# A nanobody against a Clostridium DUF7210 protein

Our target was a DUF7210 domain-containing protein from Clostridium, possibly just one domain of it, and our starting design was a 126-residue nanobody.

Target: MASKKDIEMVKVKALKNIKYNTTIVNADDEFEINKVDEEELVKNNLVKVLEVIITQEEEKTNTEESK

Starting design: QVQLQESGGGLVQAGGSLRLSCAASGGTSSIDDMAWFRQAPGKAREFAAGIVVENGAADYEDSVKGRFTISRDNAKNTMYLQMNSLKPEDTAVYYCAANIPRIAINFGSEDSYDYWGKGTQVTVSS

Predicted structure:
């Protein structure tokens, strides 16, 4: 589960008003895309990469840490 | 080939309403998105409203928000633009546009659309 649950998402910033899949994202908004889509969206100047995210089914992994 | 035909344009007084229609025909099952663009005299053609065919999500240029409503009748393959509270600055040729599937597009850019109608004139008098 842990390693096979490592879904590589990329946090990006929309450079334009875009449609990603069926979702409308406004310019300057931050959102997540699947890592496999990163190259195409960056190449087409639609997004700017902010960070790579490894998703563990939890959207707030660091916020939920109980260390 | 997808073909788009606009109708419903005309002359209207400020404060009035018009409803534009865009009938799509041909291979319409491959259309992801549709949009209305407009070109005012002396200006570049600009996005007015767009709609995602699959789920009906819509977006609008700021100057038309609250006055214009985009919609689609999937059974008729027809998109509509309901224009209320029209102003002289809404005077433009209105174009229907549609695209084929892509993972992502610049929704408000002309370059994102593959099919275009010939346009319909809307004139709003003071």
């Amino acid at each position: 589960m842990a390693s096979k649950k490592d879904i590589e998402m990329v946090k990006v910033k929309a450079l334009k008003n875009i449609k990603y899949n069926t979702t409308i994202v406004n310019a300057d908004d931050e959102f997540e895309i699947n890592k496999v889509d990163e190259e195409e969206l960056v190449k087409n100047n639609l997004v700017k990469v902010l960070e790579v995210i490894i998703t563990q089914e939890e959207e707030k992994t660091n916020t939920e840490e109980s260390k | 080939q997808v073909q788009l035909q606009e109708s419903g344009g005309g002359l209207v007084q400020a404060g009035g309403s018009l409803r534009l229609s865009c009938a799509a025909s041909g291979g319409t099952s491959s259309i992801d998105d549709m949009a209305w663009f407009r070109q005012a005299p002396g200006k570049a053609r600009e996005f007015a409203a767009g709609i995602v065919v699959e789920n009906g999500a819509a977006d609008y240029e700021d100057s038309v928000k609250g006055r214009f409503t985009i919609s689609r009748d999937n059974a008729k393959n027809t998109m509509y633009l309901q224009m209320n509270s029209l102003k002289p600055e809404d005077t433009a040729v209105y174009y229907c546009a549609a695209n084929i599937p892509r993972i992502a597009i610049n929704f408000g850019s002309e370059d994102s659309y593959d099919y275009w109608g010939k346009g319909t004139q809307v004139t709003v008098s003071s």

Every structure and binding outcome here was computed from models of the complex, and none was measured. Numbering runs sequentially along each chain, without an antibody scheme.

The nanobody's CDR3 lay along a target strand, with I103, I105 and F107 making backbone hydrogen bonds to the target's N21, K19 and N17, respectively. From CDR1, D32 and D33 formed salt bridges with K19, while CDR2 covered the target's T22 and I24. Each candidate was made from, and compared with, the best design so far, which we call the parent sequence.

## CDR3 along the target strand

We began with I to V at binder position 105, where the isoleucine bonded to K19 through its backbone. Predicted binding deteriorated. Valine kept the bond and even gained contact with K19, so the contacts did not explain the loss.

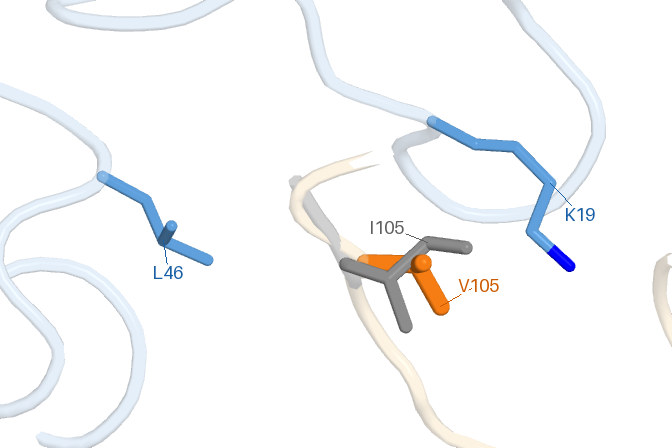
I to V at position 105 near the target's K19 and L46, with the old side chain gray, the new one orange and target residues blue. The close-ups each come from a single predicted structure, whose polar contacts are dashed; only those that persist from model to model count as bonds in the text.

Next came I to V at position 103, whose side chain rested against the target's Y20 and D37. The variant was predicted to perform on par with the parent sequence, which stayed. Valine preserved both contacts and the bond to N21, suggesting that the extra carbon was dispensable.

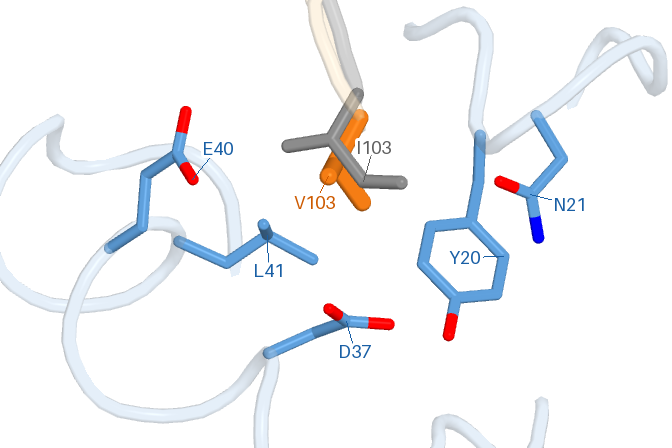
I to V at position 103, with the target's Y20, N21, D37, E40 and L41.

Then we tried N to W at position 106, which touched the target's K16. By the model's reckoning, this was as good a binder as the parent sequence, and it was not adopted. The large ring still reached only K16, apparently finding no further surface to use.

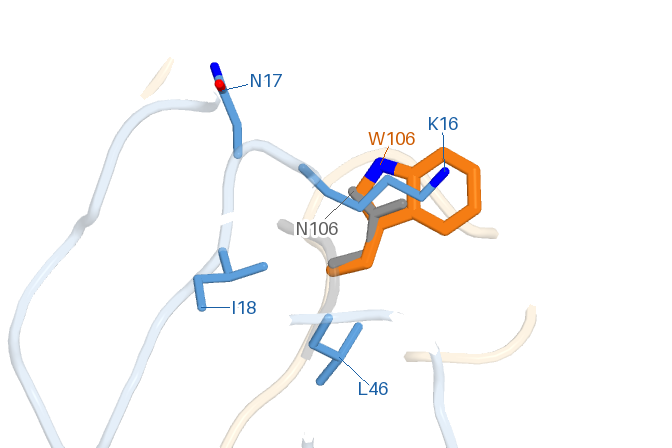
N to W at position 106, with the target's K16, N17, I18 and L46.

Another candidate replaced the same asparagine beside K16, with N to D at position 106. Predicted affinity increased, and this became the parent sequence. Aspartate touched K16 just as before, so the contacts left the gain unexplained. An acid might suit a neighboring lysine, but no salt bridge appeared in this model.

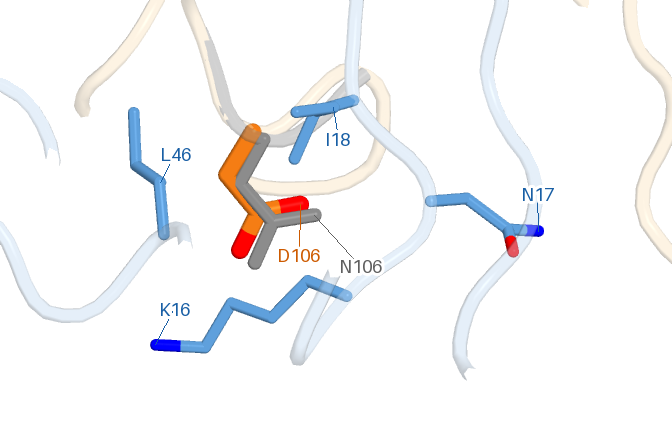
N to D at position 106, with the target's K16, N17, I18 and L46.

We returned to the isoleucine against Y20 and D37 with I to T at position 103. Modelled binding remained comparable, and isoleucine stayed. Threonine kept those contacts and the N21 bond, so a small branched side chain seemed sufficient, even a polar one.

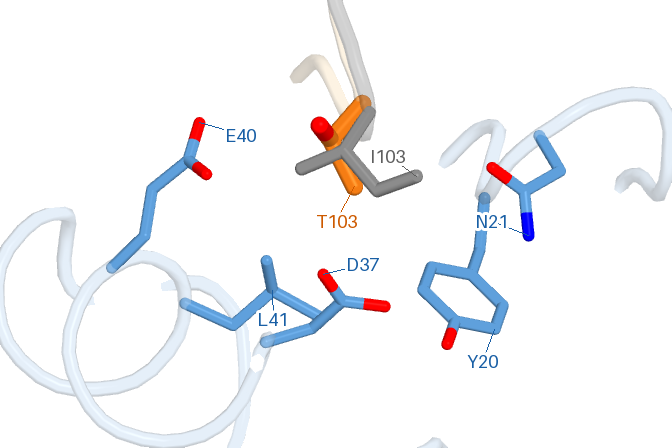
I to T at position 103, with the target's Y20, N21, D37, E40 and L41.

## Around the target's K19

The next candidate combined R to N at position 102 with F to Y at position 107. The arginine only grazed K19, while the phenylalanine bonded to N17 and lay against K19 and I24. The pair was predicted to perform worse than the parent sequence. N102 hydrogen-bonded to K19, and Y107 added I18 to the old contacts. However, the binder's V52 lost K19, and its D59 lost a hydrogen bond it had by then formed with N17. Either mutation could have been responsible.

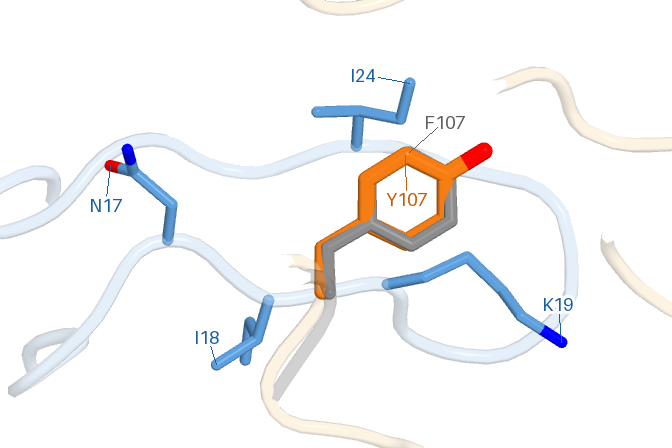
F to Y at position 107, with the target's N17, I18, K19 and I24.

We then paired D to Y at position 33 with N to S at position 55. The aspartate formed a salt bridge with K19, and the asparagine bonded to the backbone of T22. By the model's reckoning, this was a weaker binder. Y33 touched K19 without the salt bridge, S55 scarcely reached T22, and the D59 bond disappeared. New CDR3 contacts with N17, I18 and K19 apparently could not offset the lost polar interactions.

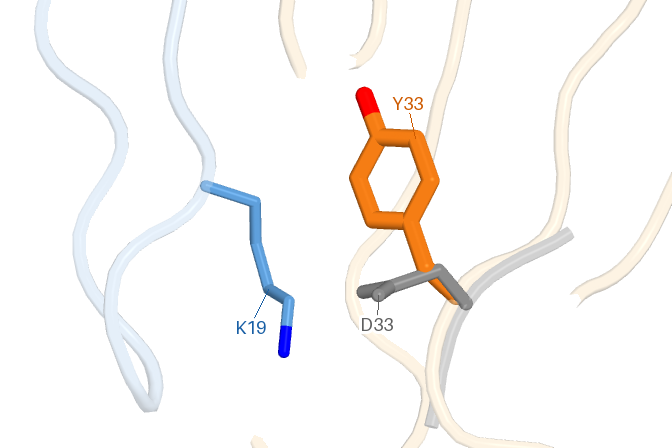
D to Y at position 33, with the target's K19.

Next were A to E at position 104 and I to F at position 105. The alanine nestled against the target's Y20 and L41, and the isoleucine bonded to K19. Predicted affinity fell sharply, and the model could not place the nanobody reliably. A long, charged glutamate might fit poorly in that hydrophobic spot, but the two mutations were not separated.

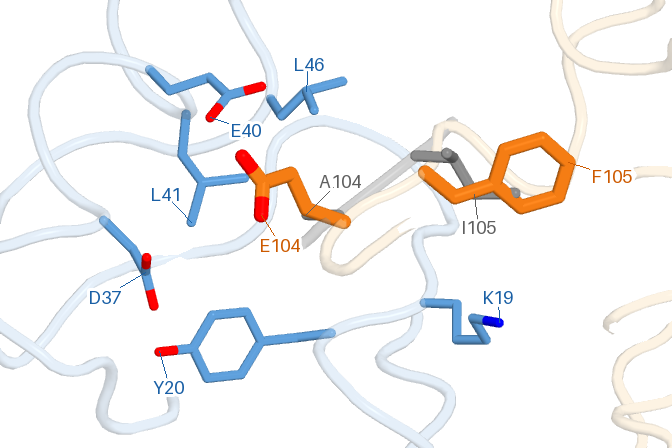
A to E at position 104 and I to F at position 105, with the target's K19, Y20, D37, E40, L41 and L46.

We revisited I to V at position 105, the backbone partner of K19, now with D106 present. Predicted binding deteriorated again. Valine once more kept the bond and touched K19, leaving the penalty reproduced but unexplained.

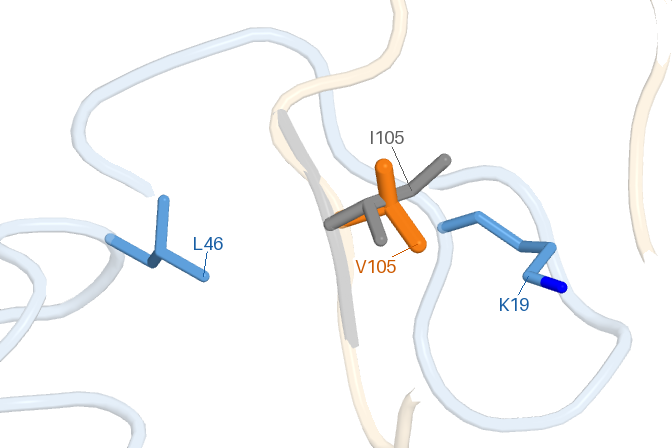
I to V at position 105 in the D106 background, with the target's K19 and L46.

Then came R to K at position 102 with F to V at position 107, replacing the arginine that grazed K19 and the ring against K19 and I24. This variant was predicted to outperform the parent sequence and took its place. K102 remained peripheral. V107 kept the backbone bond, gave up I24 and fitted against N17, I18 and K19. Valine favors strand conformations and may have suited this pairing, though neither mutation was tested alone.

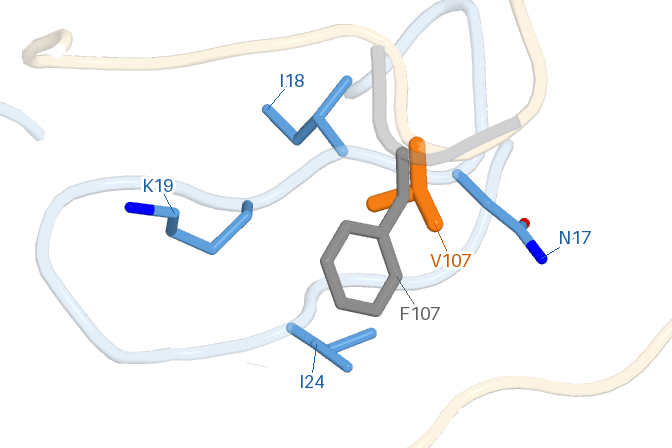
F to V at position 107, with the target's N17, I18, K19 and I24.

## The CDR2 and CDR3 flanks

In CDR2 we tried A to S at position 57, where alanine touched the target's I24. By the model's reckoning, the variant was as good a binder as the parent sequence, and alanine stayed. Serine only brushed T22 and I24, suggesting that this position contributed little.

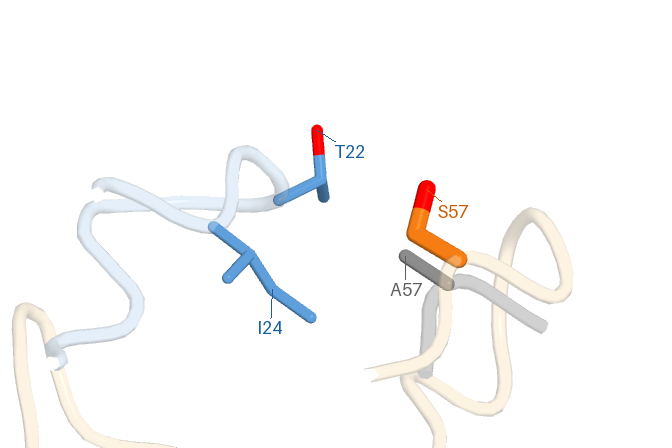
A to S at position 57, with the target's T22 and I24.

Next was D to H at position 106, where the aspartate now formed a salt bridge with K16. Predicted affinity held, and we kept aspartate. Histidine touched K16 without the bridge, so negative charge did not seem essential here, and charge alone was an uncertain explanation for the earlier gain.

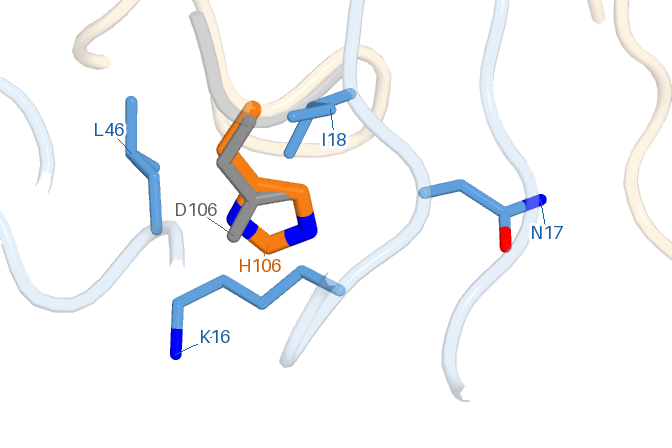
D to H at position 106, with the target's K16, N17, I18 and L46.

We followed with G to L at position 108, where glycine hardly met the target's N17. Modelled binding remained comparable, leaving the parent sequence unchanged. Leucine leaned against N17 while D59 lost its bond to that residue, so the effects may have cancelled.

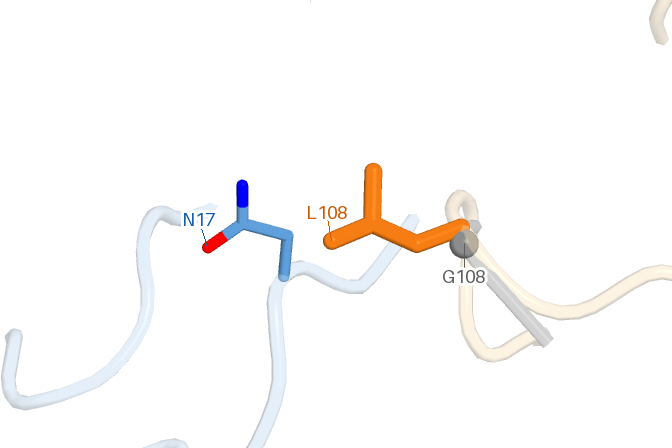
G to L at position 108, with the target's N17.

Another candidate joined N to L at position 55 with A to I at position 57, replacing the hydrogen-bond partner of T22 and the alanine beside I24. It was predicted to perform worse than the parent sequence. L55 touched T22 but could not hydrogen-bond through its side chain, and I57 only skimmed T22 and I24. The binder's E54 also lost T22, and D59 lost its N17 bond. Hydrophobic bulk seemed a poor substitute for the polar contact.

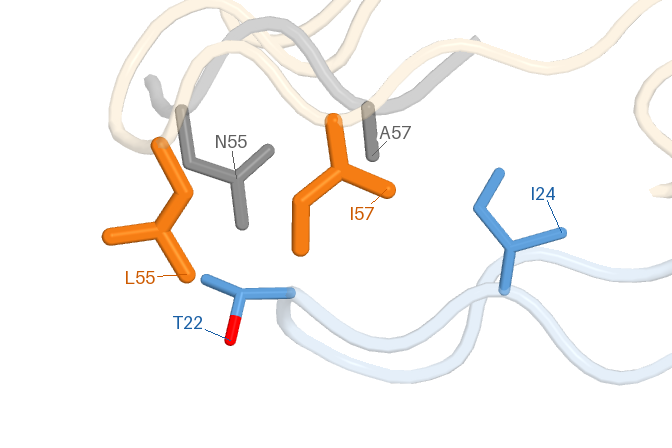
N to L at position 55 and A to I at position 57, with the target's T22 and I24.

## The K19 to I24 surface

We then made I to Y at position 105, where isoleucine still supplied its backbone bond to K19. By the model's reckoning, this was a stronger binder, and it became the parent sequence. Tyrosine kept the bond and lay against K19, while D33 lost its close packing there but retained its salt bridge. Valine had also touched K19, so contact alone was not the explanation. Perhaps a broad ring covered the lysine's long side chain better.

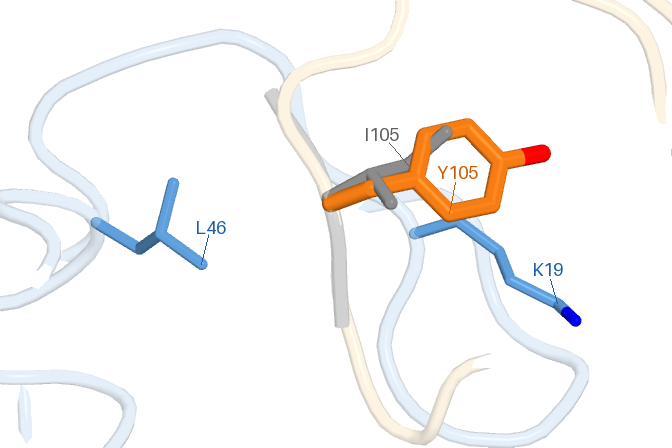
I to Y at position 105, with the target's K19 and L46.

Next we combined N to Y at position 55 with Y to V at position 105, replacing the asparagine bonded to T22 and the ring against K19. Predicted affinity dropped steeply. V105 kept both the bond and the contact with K19, but Y55 hardly reached T22. D33 lost its salt bridge, and V52 and E54 both lost T22. Valine's earlier results suggested that it contributed, possibly compounded by the loosened CDR2.

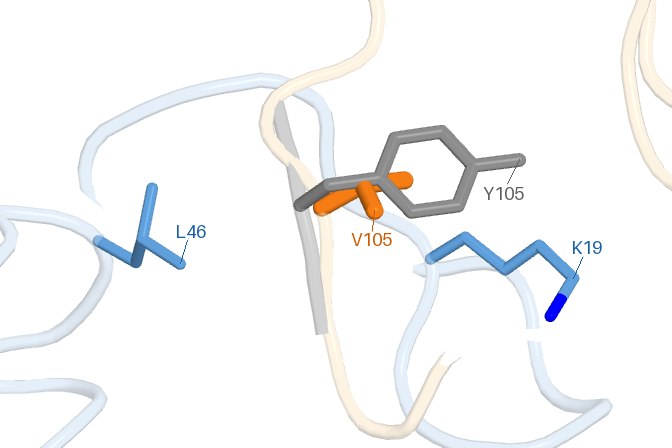
Y to V at position 105, with the target's K19 and L46.

Then came V to D at position 52, whose side chain sat among the target's K19, T22 and I24. Predicted binding deteriorated. Aspartate gained a salt bridge with K19 but gave up T22 and I24, and the E54 contact and the N55 and D59 hydrogen bonds vanished too. The nonpolar valine had probably helped seat the whole loop, which another charge pair could not replace.

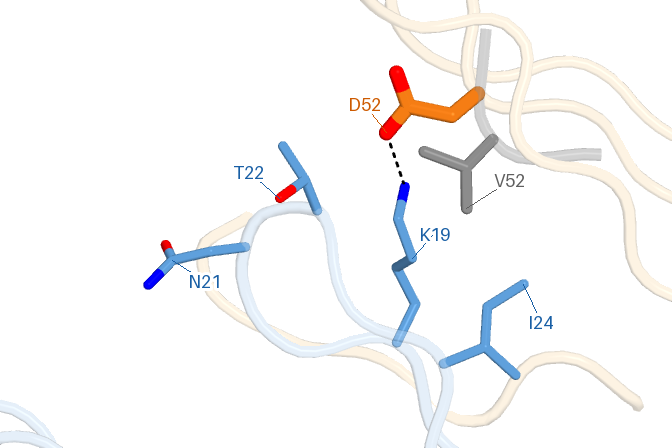
V to D at position 52, with the target's K19, N21, T22 and I24.

We also tried A to G at position 57, where alanine by now only brushed T22 and I24. The variant was predicted to perform on par with the parent sequence, which stayed. Glycine retained just a faint contact with I24, again suggesting a minor role for this side chain.

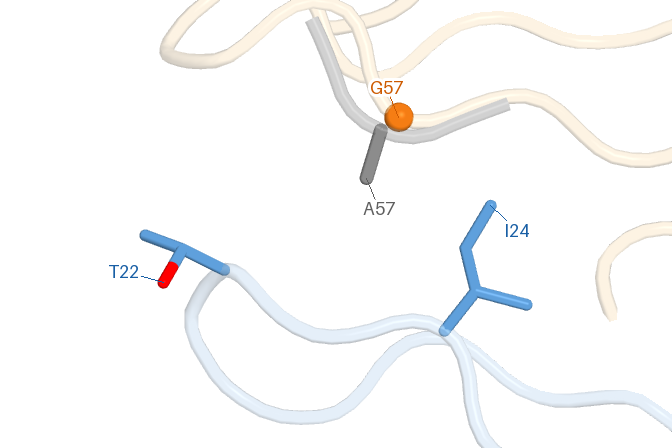
A to G at position 57, with the target's T22 and I24.

## What this target wants

The best design carried K102, Y105, D106 and V107. It was predicted to bind far better than the starting design, with a confidently modelled interface.

Final design: QVQLQESGGGLVQAGGSLRLSCAASGGTSSIDDMAWFRQAPGKAREFAAGIVVENGAADYEDSVKGRFTISRDNAKNTMYLQMNSLKPEDTAVYYCAANIPKIAYDVGSEDSYDYWGKGTQVTVSS

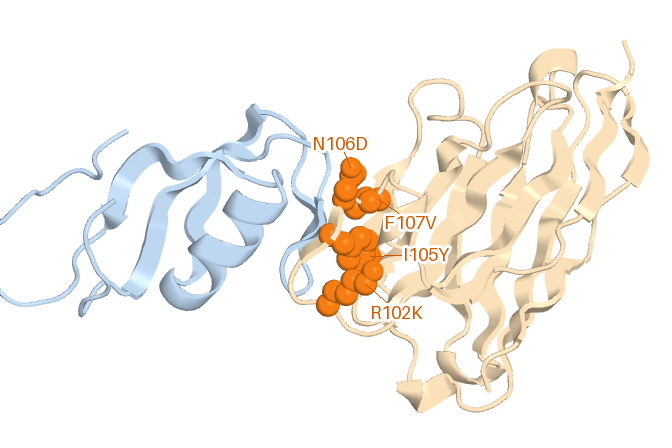
The whole final complex, with the target pale blue, the binder pale orange and side chains that differ from the start as orange spheres.

The predictions favored a CDR3 that paired with the target's N21, K19 and N17 through the backbones of binder positions 103, 105 and 107. Position 105 did best with tyrosine against K19, and valine at 107 was favored in combination with lysine at 102. Position 103 accepted isoleucine, valine or threonine. Beside K16, aspartate at 106 was preferred to asparagine, although histidine later matched it.

Around that strand, the predictions favored keeping the binder's D32 and D33 paired with K19, a nonpolar V52 among K19, T22 and I24, and N55 bonded to the T22 backbone. Position 57 tolerated small residues, and 108 accepted leucine without benefit.

They argued against valine at 105 and aspartate at 52. Replacing D33 or N55, or putting glutamate in place of the small A104 beside the target's Y20 and L41, also looked unfavorable, though that evidence came only from paired mutations.